The target was a DUF5634 family protein from Amphibacillus.

Target sequence: MQQLYYADVHRHLANNLKQIQQQHQFEHLTIYEKNIENEILHLGYEIKRKQTTFRIYLRYLKLEQQSLLPFTPVWTCEKIEDNHLTKRGYDSFLEALLSINKQTYPSDKKQSS

Starting minibinder sequence: SIPARILRIIIRYARRMIEEPGFPRFPKDIIFVYEKAEEAYRQGVISEEEFEELASRLEELLANA

Here is the predicted structure of the unmutated complex.
């Protein structure tokens, strides 16, 4: 478990953002950051496709001097559709990113009745 | 090694995973916090009794995951 600096993690996300946007052409792709109880930081991406919002992130412990400690190894993908939130875990960023296509085609298309 | 302060935060996280409905319980996260609880016990941050309770609860979560 190695400490990281917030600025380095954020820069890495920003550098990869352009590549992801070029390769996948999402309608909206931004860096996602959320502080939980001033102890945990979620860092990753927010992606919008059609009427669905996705957030793909890792969880870090916030340490002194703007440093972070990654403490859970699972990439979380949150899906937000019609004010309904679901969460799924993936072993890698790529797996989480590719899952968006499956989750964008609503399993609910068959629920039109 | 992981500082004791950080291990206490991870132990609190493990308690939330065990106790809070809807808290994420992904299998690899359960394994991760289990390993950190074991480390906390080895460093003397938690007692053997506390570790055994946490381990039992986390094993139940993993079996149901």
């Amino acid at each position: 478990m190695q400490q990281l600096y917030y600025a380095d993690v954020h820069r890495h996300l920003a550098n990869n953002l352009k590549q992801i946007q070029q390769q996948h052409q999402f309608e909206h792709l931004t860096i996602y950051e959320k502080n939980i109880e001033n102890e945990i930081l979620h860092l990753g991406y927010e992606i919008k496709r059609k009427q669905t919002t996705f957030r793909i992130y890792l969880r870090y412990l916030k340490l002194e001097q703007q440093s972070l400690l990654p403490f859970t190894p699972v990439w979380t993908c949150e899906k937000i559709e019609d004010n309904h939130l679901t969460k799924r875990g993936y072993d890698s960023f790529l797996e989480a990113l590719l899952s968006i296509n499956k989750q964008t085609y609503p399993s609910d298309k068959k629920q039109s009745s | 090694s992981i500082p004791a302060r950080i291990l206490r935060i991870i132990i609190r996280y493990a308690r939330r995973m065990i106790e809070e409905p809807g808290f994420p319980r992904f299998p690899k996260d359960i394994i991760f916090v289990y390993e950190k609880a074991e480390e906390a016990y080895r460093q003397g941050v938690i007692s053997e009794e506390e570790f055994e309770e946490l381990a039992s609860r986390l094993e139940e979560l993993l079996a149901n995951a």

All structures and binding changes here came from a computational model assessing predicted interfaces, not from measurement.

In this model, the first candidate, Tyr13Val in the binder's first helix, appeared no better or worse at binding the target. Valine kept the tyrosine's packing against target Ile40 and Phe71 but gave up its hydrogen bond to target Arg59, suggesting that this bond contributed little. The starting design remained the template, the best design so far and the basis for the next change.

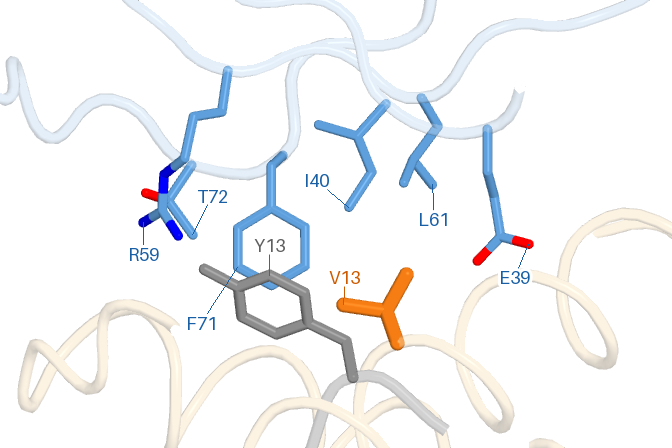
Tyr13Val is shown with the old side chain gray, the new one orange, and target residues, including Ile40, Arg59 and Phe71, blue. In every panel, a dashed line is a polar contact in that particular model; a bond that most other predictions lack is treated as absent in the text.

For the Lys28Tyr candidate, changed in the second helix, predicted affinity declined. Lysine had rested against target Asp91 and formed a salt bridge with it, which neutral tyrosine cannot do. That loss was a plausible cause, although the candidate could not be placed reliably on the target.

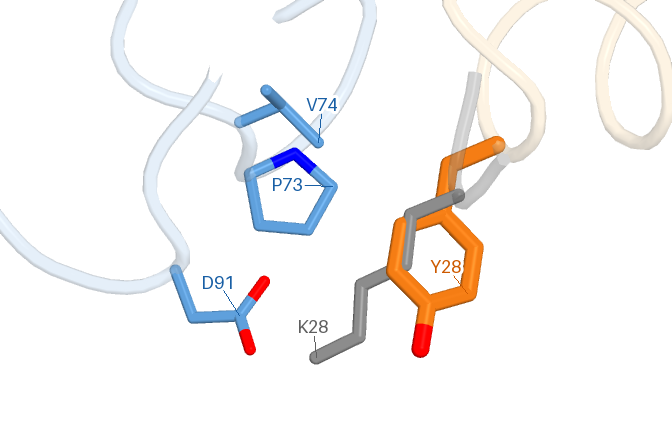
Lys28Tyr is shown with target Pro73, Val74 and Asp91.

Judged against the template, Phe32Val in the second helix conferred diminished predicted binding. The ring had touched target Met1, Phe71, Thr72 and Pro73. Valine was probably too small to span that patch, but its own position was uncertain.

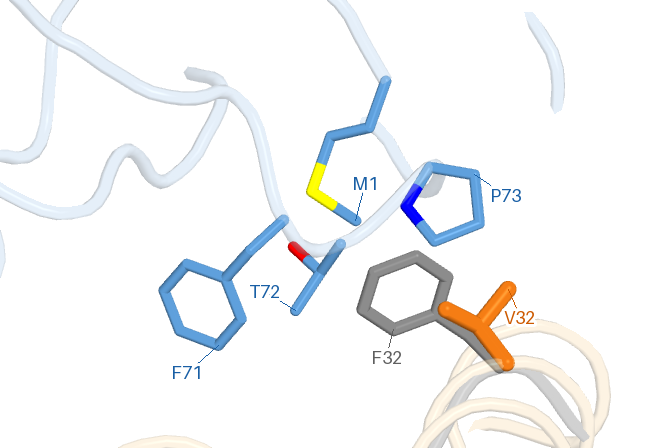
Phe32Val is laid onto the earlier pose, beside target Met1, Phe71, Thr72 and Pro73.

Carrying Ile2Arg at the start of the first helix, the binder was expected to attach more firmly. Isoleucine had leaned on target Met1, whereas arginine made a hydrogen bond to target Gln3 and a salt bridge with target Glu64. These polar links apparently outweighed the loss of packing between binder Asp29 and target Thr72. This candidate became the template.

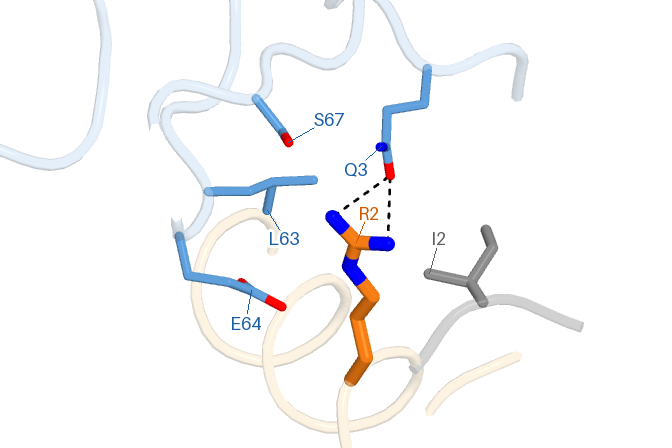
Ile2Arg appears near target Gln3 and Glu64, with the old binder laid onto the new pose.

Where Arg5Leu and Lys28Arg were made together, in the first and second helices respectively, modelled affinity slipped. Binder Arg5 had paired with target Glu64, while leucine found no lasting partner. Binder Arg28 kept the lysine's contacts with target Val74 and Asp91 and added target Pro73. The lost salt bridge was the likelier cause, but neither change was tested alone, and neither was kept.

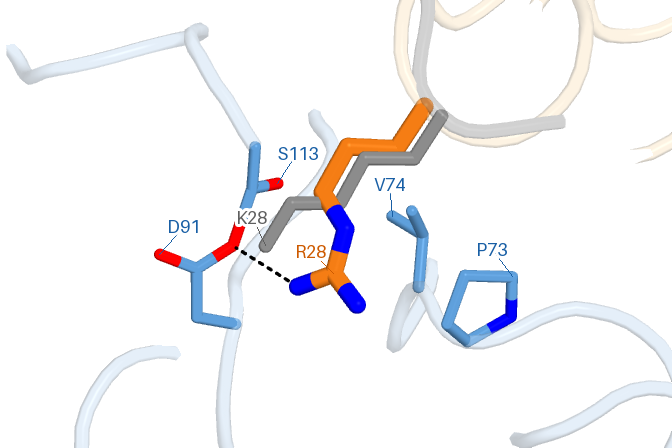
Lys28Arg is shown with target Pro73, Val74 and Asp91.

The effect of Ile10Trp, in the first helix, was to lower predicted affinity. Tryptophan retained the contact with target Leu61 and reached target Phe71, while binder Ile9 also gained contact with that leucine. The added packing did not explain the decline, and isoleucine stayed.

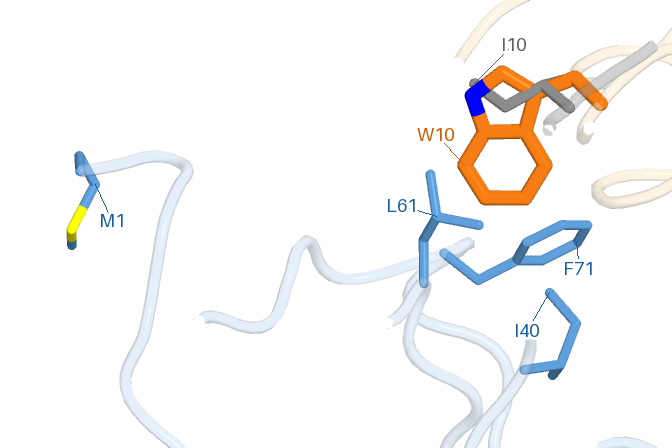
Ile10Trp is shown among target Ile40, Leu61 and Phe71.

In this model, Tyr13Asp appeared to leave the binder far worse at binding. Tyrosine had covered target Ile40 and Phe71 and bonded to target Arg59, but no dependable arrangement emerged for aspartate. Since valine had been tolerated, the likely problem was placing a charge against a nonpolar patch.

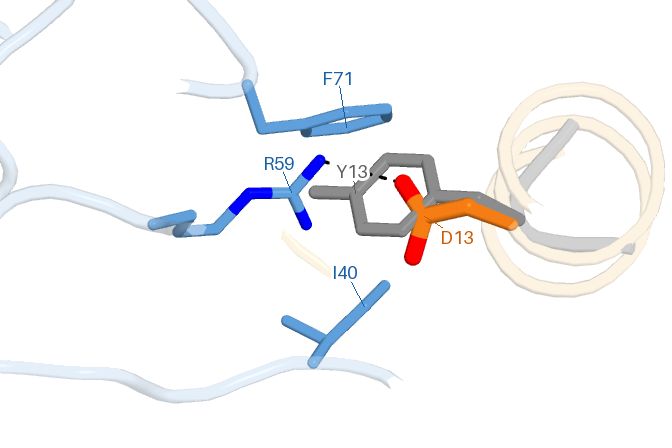
Tyr13Asp is shown with target Ile40, Arg59 and Phe71.

For the Arg2Ala candidate, computed affinity declined. Alanine only grazed target Met1, giving up the hydrogen bond to target Gln3 and the salt bridge with target Glu64. Packing also shifted at binder Ile9 and Asp29, but the missing polar links offered the simplest explanation. Arginine stayed.

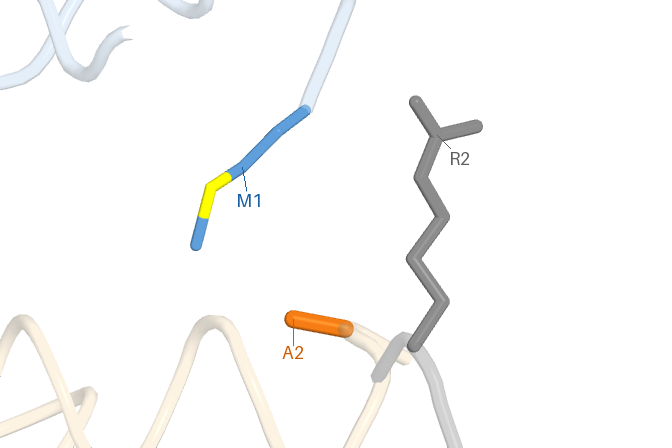
Arg2Ala appears near target Met1, with the old binder laid onto the new pose.

Judged against the template, Pro21Glu, late in the first helix, conferred improved predicted binding. Neither residue held a steady target contact in this comparison, so the benefit may have been indirect. Binder Tyr13 switched its hydrogen bond from target Arg59 to target His42 and packed against the arginine instead. Binder Ile9 gained target Leu61, while binder Phe26 left target Thr76 and Arg88. The change was carried forward.

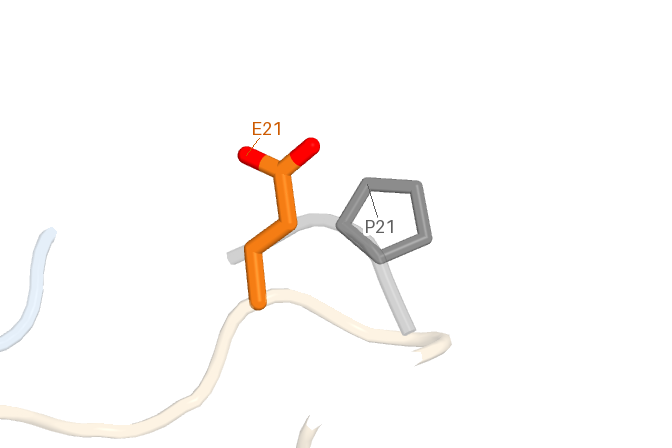
Pro21Glu appears with the old binder laid onto the new pose and no target residue close enough to draw.

Carrying Asp29His in the second helix, the binder was predicted to attach far less firmly. Aspartate had made a salt bridge with target Arg59 and a hydrogen bond to target Thr72, whereas histidine merely rested on that threonine. Binder Pro24 and Lys28 lost packing too. Removing the negative charge beside the arginine probably did most of the damage.

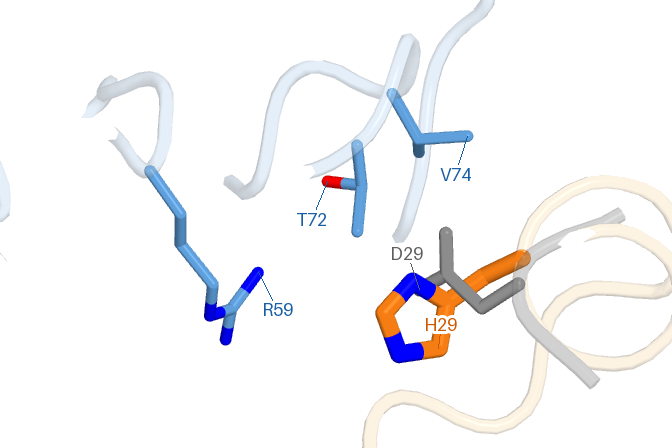
Asp29His is shown with target Arg59, Thr72 and Val74.

Where Asp29Thr was made instead, modelled affinity fell sharply. Threonine can form hydrogen bonds, but cannot replace the salt bridge with target Arg59. Although its placement was unreliable, the failure of both a small and a large substitute pointed to charge, and aspartate stayed.

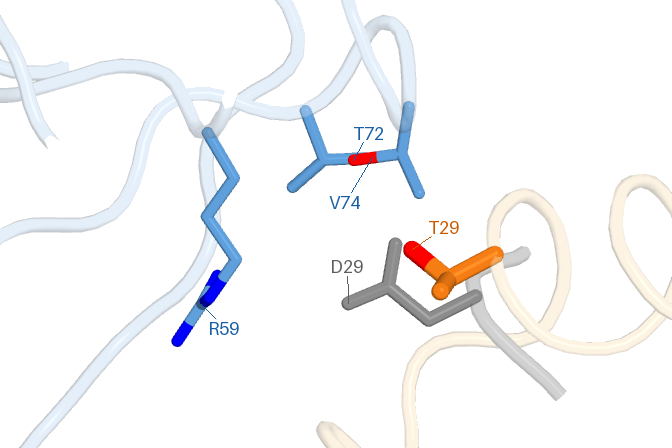
Asp29Thr is shown with target Arg59, Thr72 and Val74.

What Phe26His did, in the loop between those helices, was raise predicted affinity. Phenylalanine had no stable target contact in this template. Histidine settled against target Val74, Gly89 and Tyr90 and hydrogen-bonded to target Asp91, so a smaller ring with polar nitrogens seemed to suit this partly polar surface. Elsewhere, binder Tyr13 gained target Ile36, and binder Pro24 lost its packing on target Gly89. This candidate became the template.

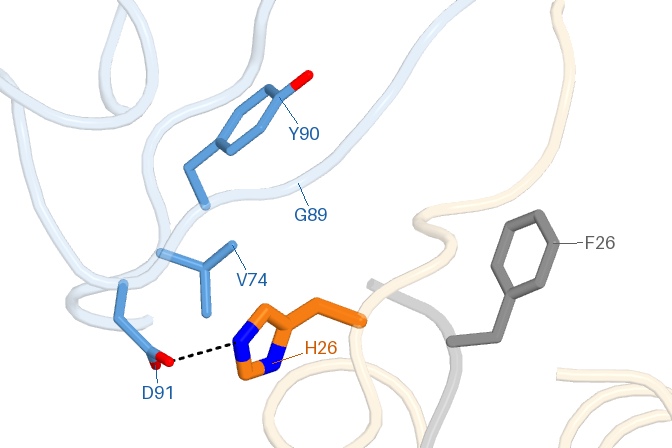
Phe26His is shown among target Val74, Gly89, Tyr90 and Asp91.

In this model, Met17Leu and Ile18Leu together, both in the first helix, appeared to leave the binder better at binding. Binder position 17 went from brushing target Lys87 to brushing both it and target Arg59, while position 18 had no steady target contact before or after. Binder Arg16 also drew near the like-charged target Lys34. These contacts did not explain the gain, and neither change could be credited alone. Both entered the template.

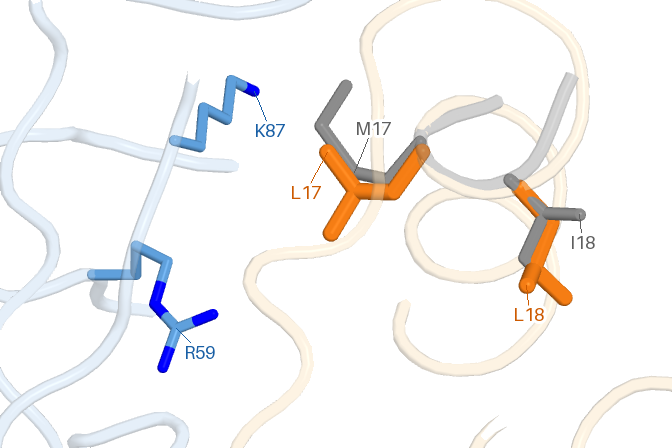
Met17Leu and Ile18Leu are shown with target Arg59 and Lys87.

For the Arg2Pro candidate, predicted affinity held about steady. Proline made no lasting target contact, while binder Tyr13 gained packing against target His42. By then the arginine had only its hydrogen bond to target Gln3, without the earlier salt bridge, which may be why replacing it cost less than before. The template was unchanged.

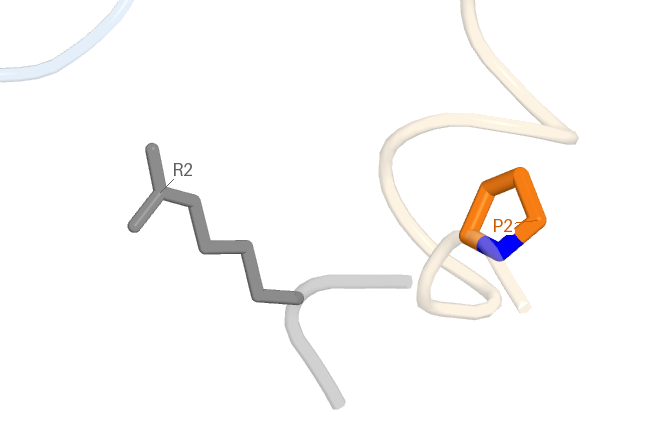
Arg2Pro appears with the old binder laid onto the new pose and no target residue within drawing range.

Judged against the template, Tyr13Phe conferred greatly diminished predicted binding. The ring still met target Ile40, Arg59 and Phe71, but without the hydroxyl it lost the hydrogen bond to target His42 and the contact with target Ile36. Binder Ile9 and Arg16 also lost packing. Valine had been tolerated before the bond to that histidine existed, so the hydroxyl's value seemed to depend on its partner.

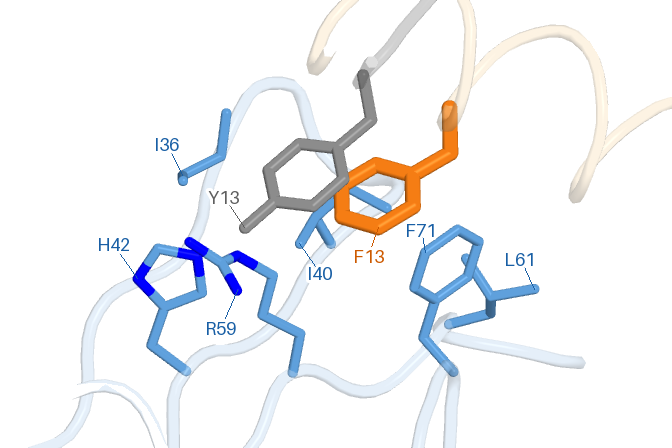
Tyr13Phe is shown among target Ile36, Ile40, His42, Arg59 and Phe71.

Carrying Ile9Tyr in the first helix, the binder was expected to attach much less firmly. Isoleucine had nestled against target Glu39, Ile40 and Leu61, but tyrosine touched only the glutamate. Although binder Ile6 gained target Leu61, binder Ile10 lost it and binder Val33 lost target Phe71, suggesting that the bulky ring disturbed its neighbours.

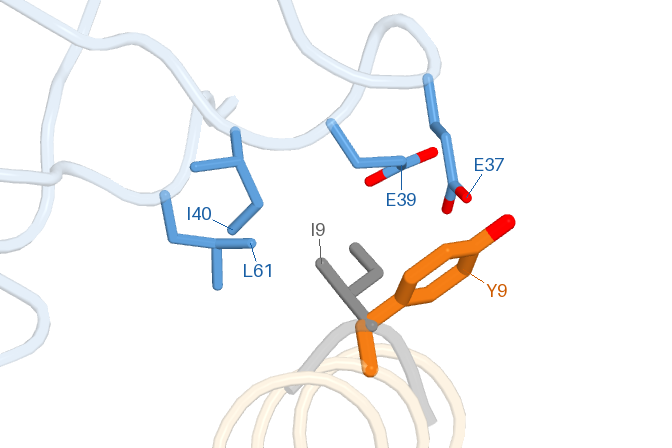
Ile9Tyr is shown with target Glu39, Ile40 and Leu61.

Where Ile9Leu was made, computed affinity dropped steeply. Leucine kept the contacts with target Glu39 and Leu61 but, like tyrosine, missed target Ile40. Leucine and isoleucine differ only in branching, so the site appeared to depend on shape as well as hydrophobicity. Isoleucine stayed.

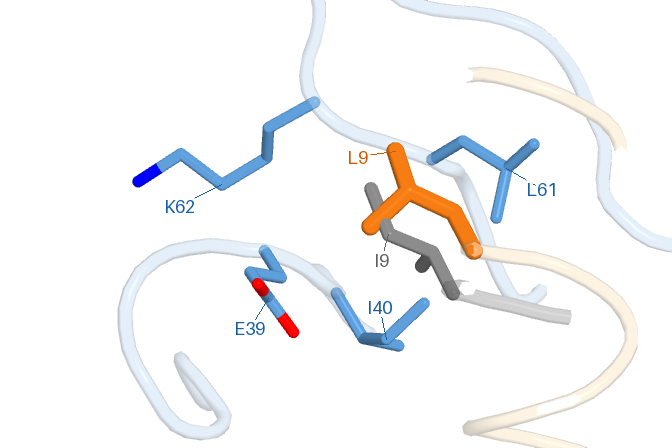
Ile9Leu is shown with target Glu39, Ile40 and Leu61.

The best design overall carried Ile2Arg, Met17Leu, Ile18Leu, Pro21Glu and Phe26His. It had a confidently modelled interface and was predicted to bind far better than the starting design.

Final sequence: SRPARILRIIIRYARRLLEEEGFPRHPKDIIFVYEKAEEAYRQGVISEEEFEELASRLEELLANA

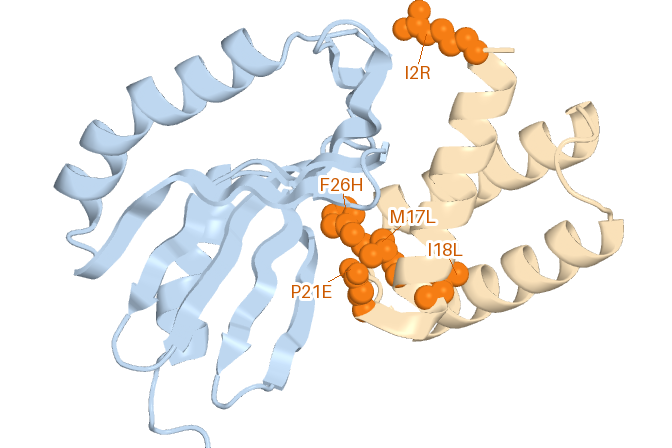
The final complex has the target pale blue and the binder pale orange, with side chains that differ from the start as orange spheres.

Against this target, the predictions favored closely fitted nonpolar packing surrounded by matched polar groups. On the binder's first helix, that meant isoleucines at 9 and 10 over the patch formed by target Ile40, Leu61 and Phe71, and tyrosine at 13 to cover it while bonding to target His42. In the loop, they favored histidine at 26, beside target Asp91. On the second helix, they favored a positive residue at 28 for target Asp91, aspartate at 29 for target Arg59, and a broad ring at 32.

In the final model, binder Arg12, Arg16 and Glu21 added salt bridges to target Glu39, Glu37 and Lys87 respectively, though the worth of those bridges was not isolated. Arginine at binder position 2 helped early but later seemed replaceable. The predictions disfavored extra bulk at binder positions 9 and 10, altered branching at 9, a negative charge at 13, a small side chain at 32, and neutral residues at 28 or 29. They also disfavored removing the hydroxyl of binder Tyr13 once it had engaged target His42.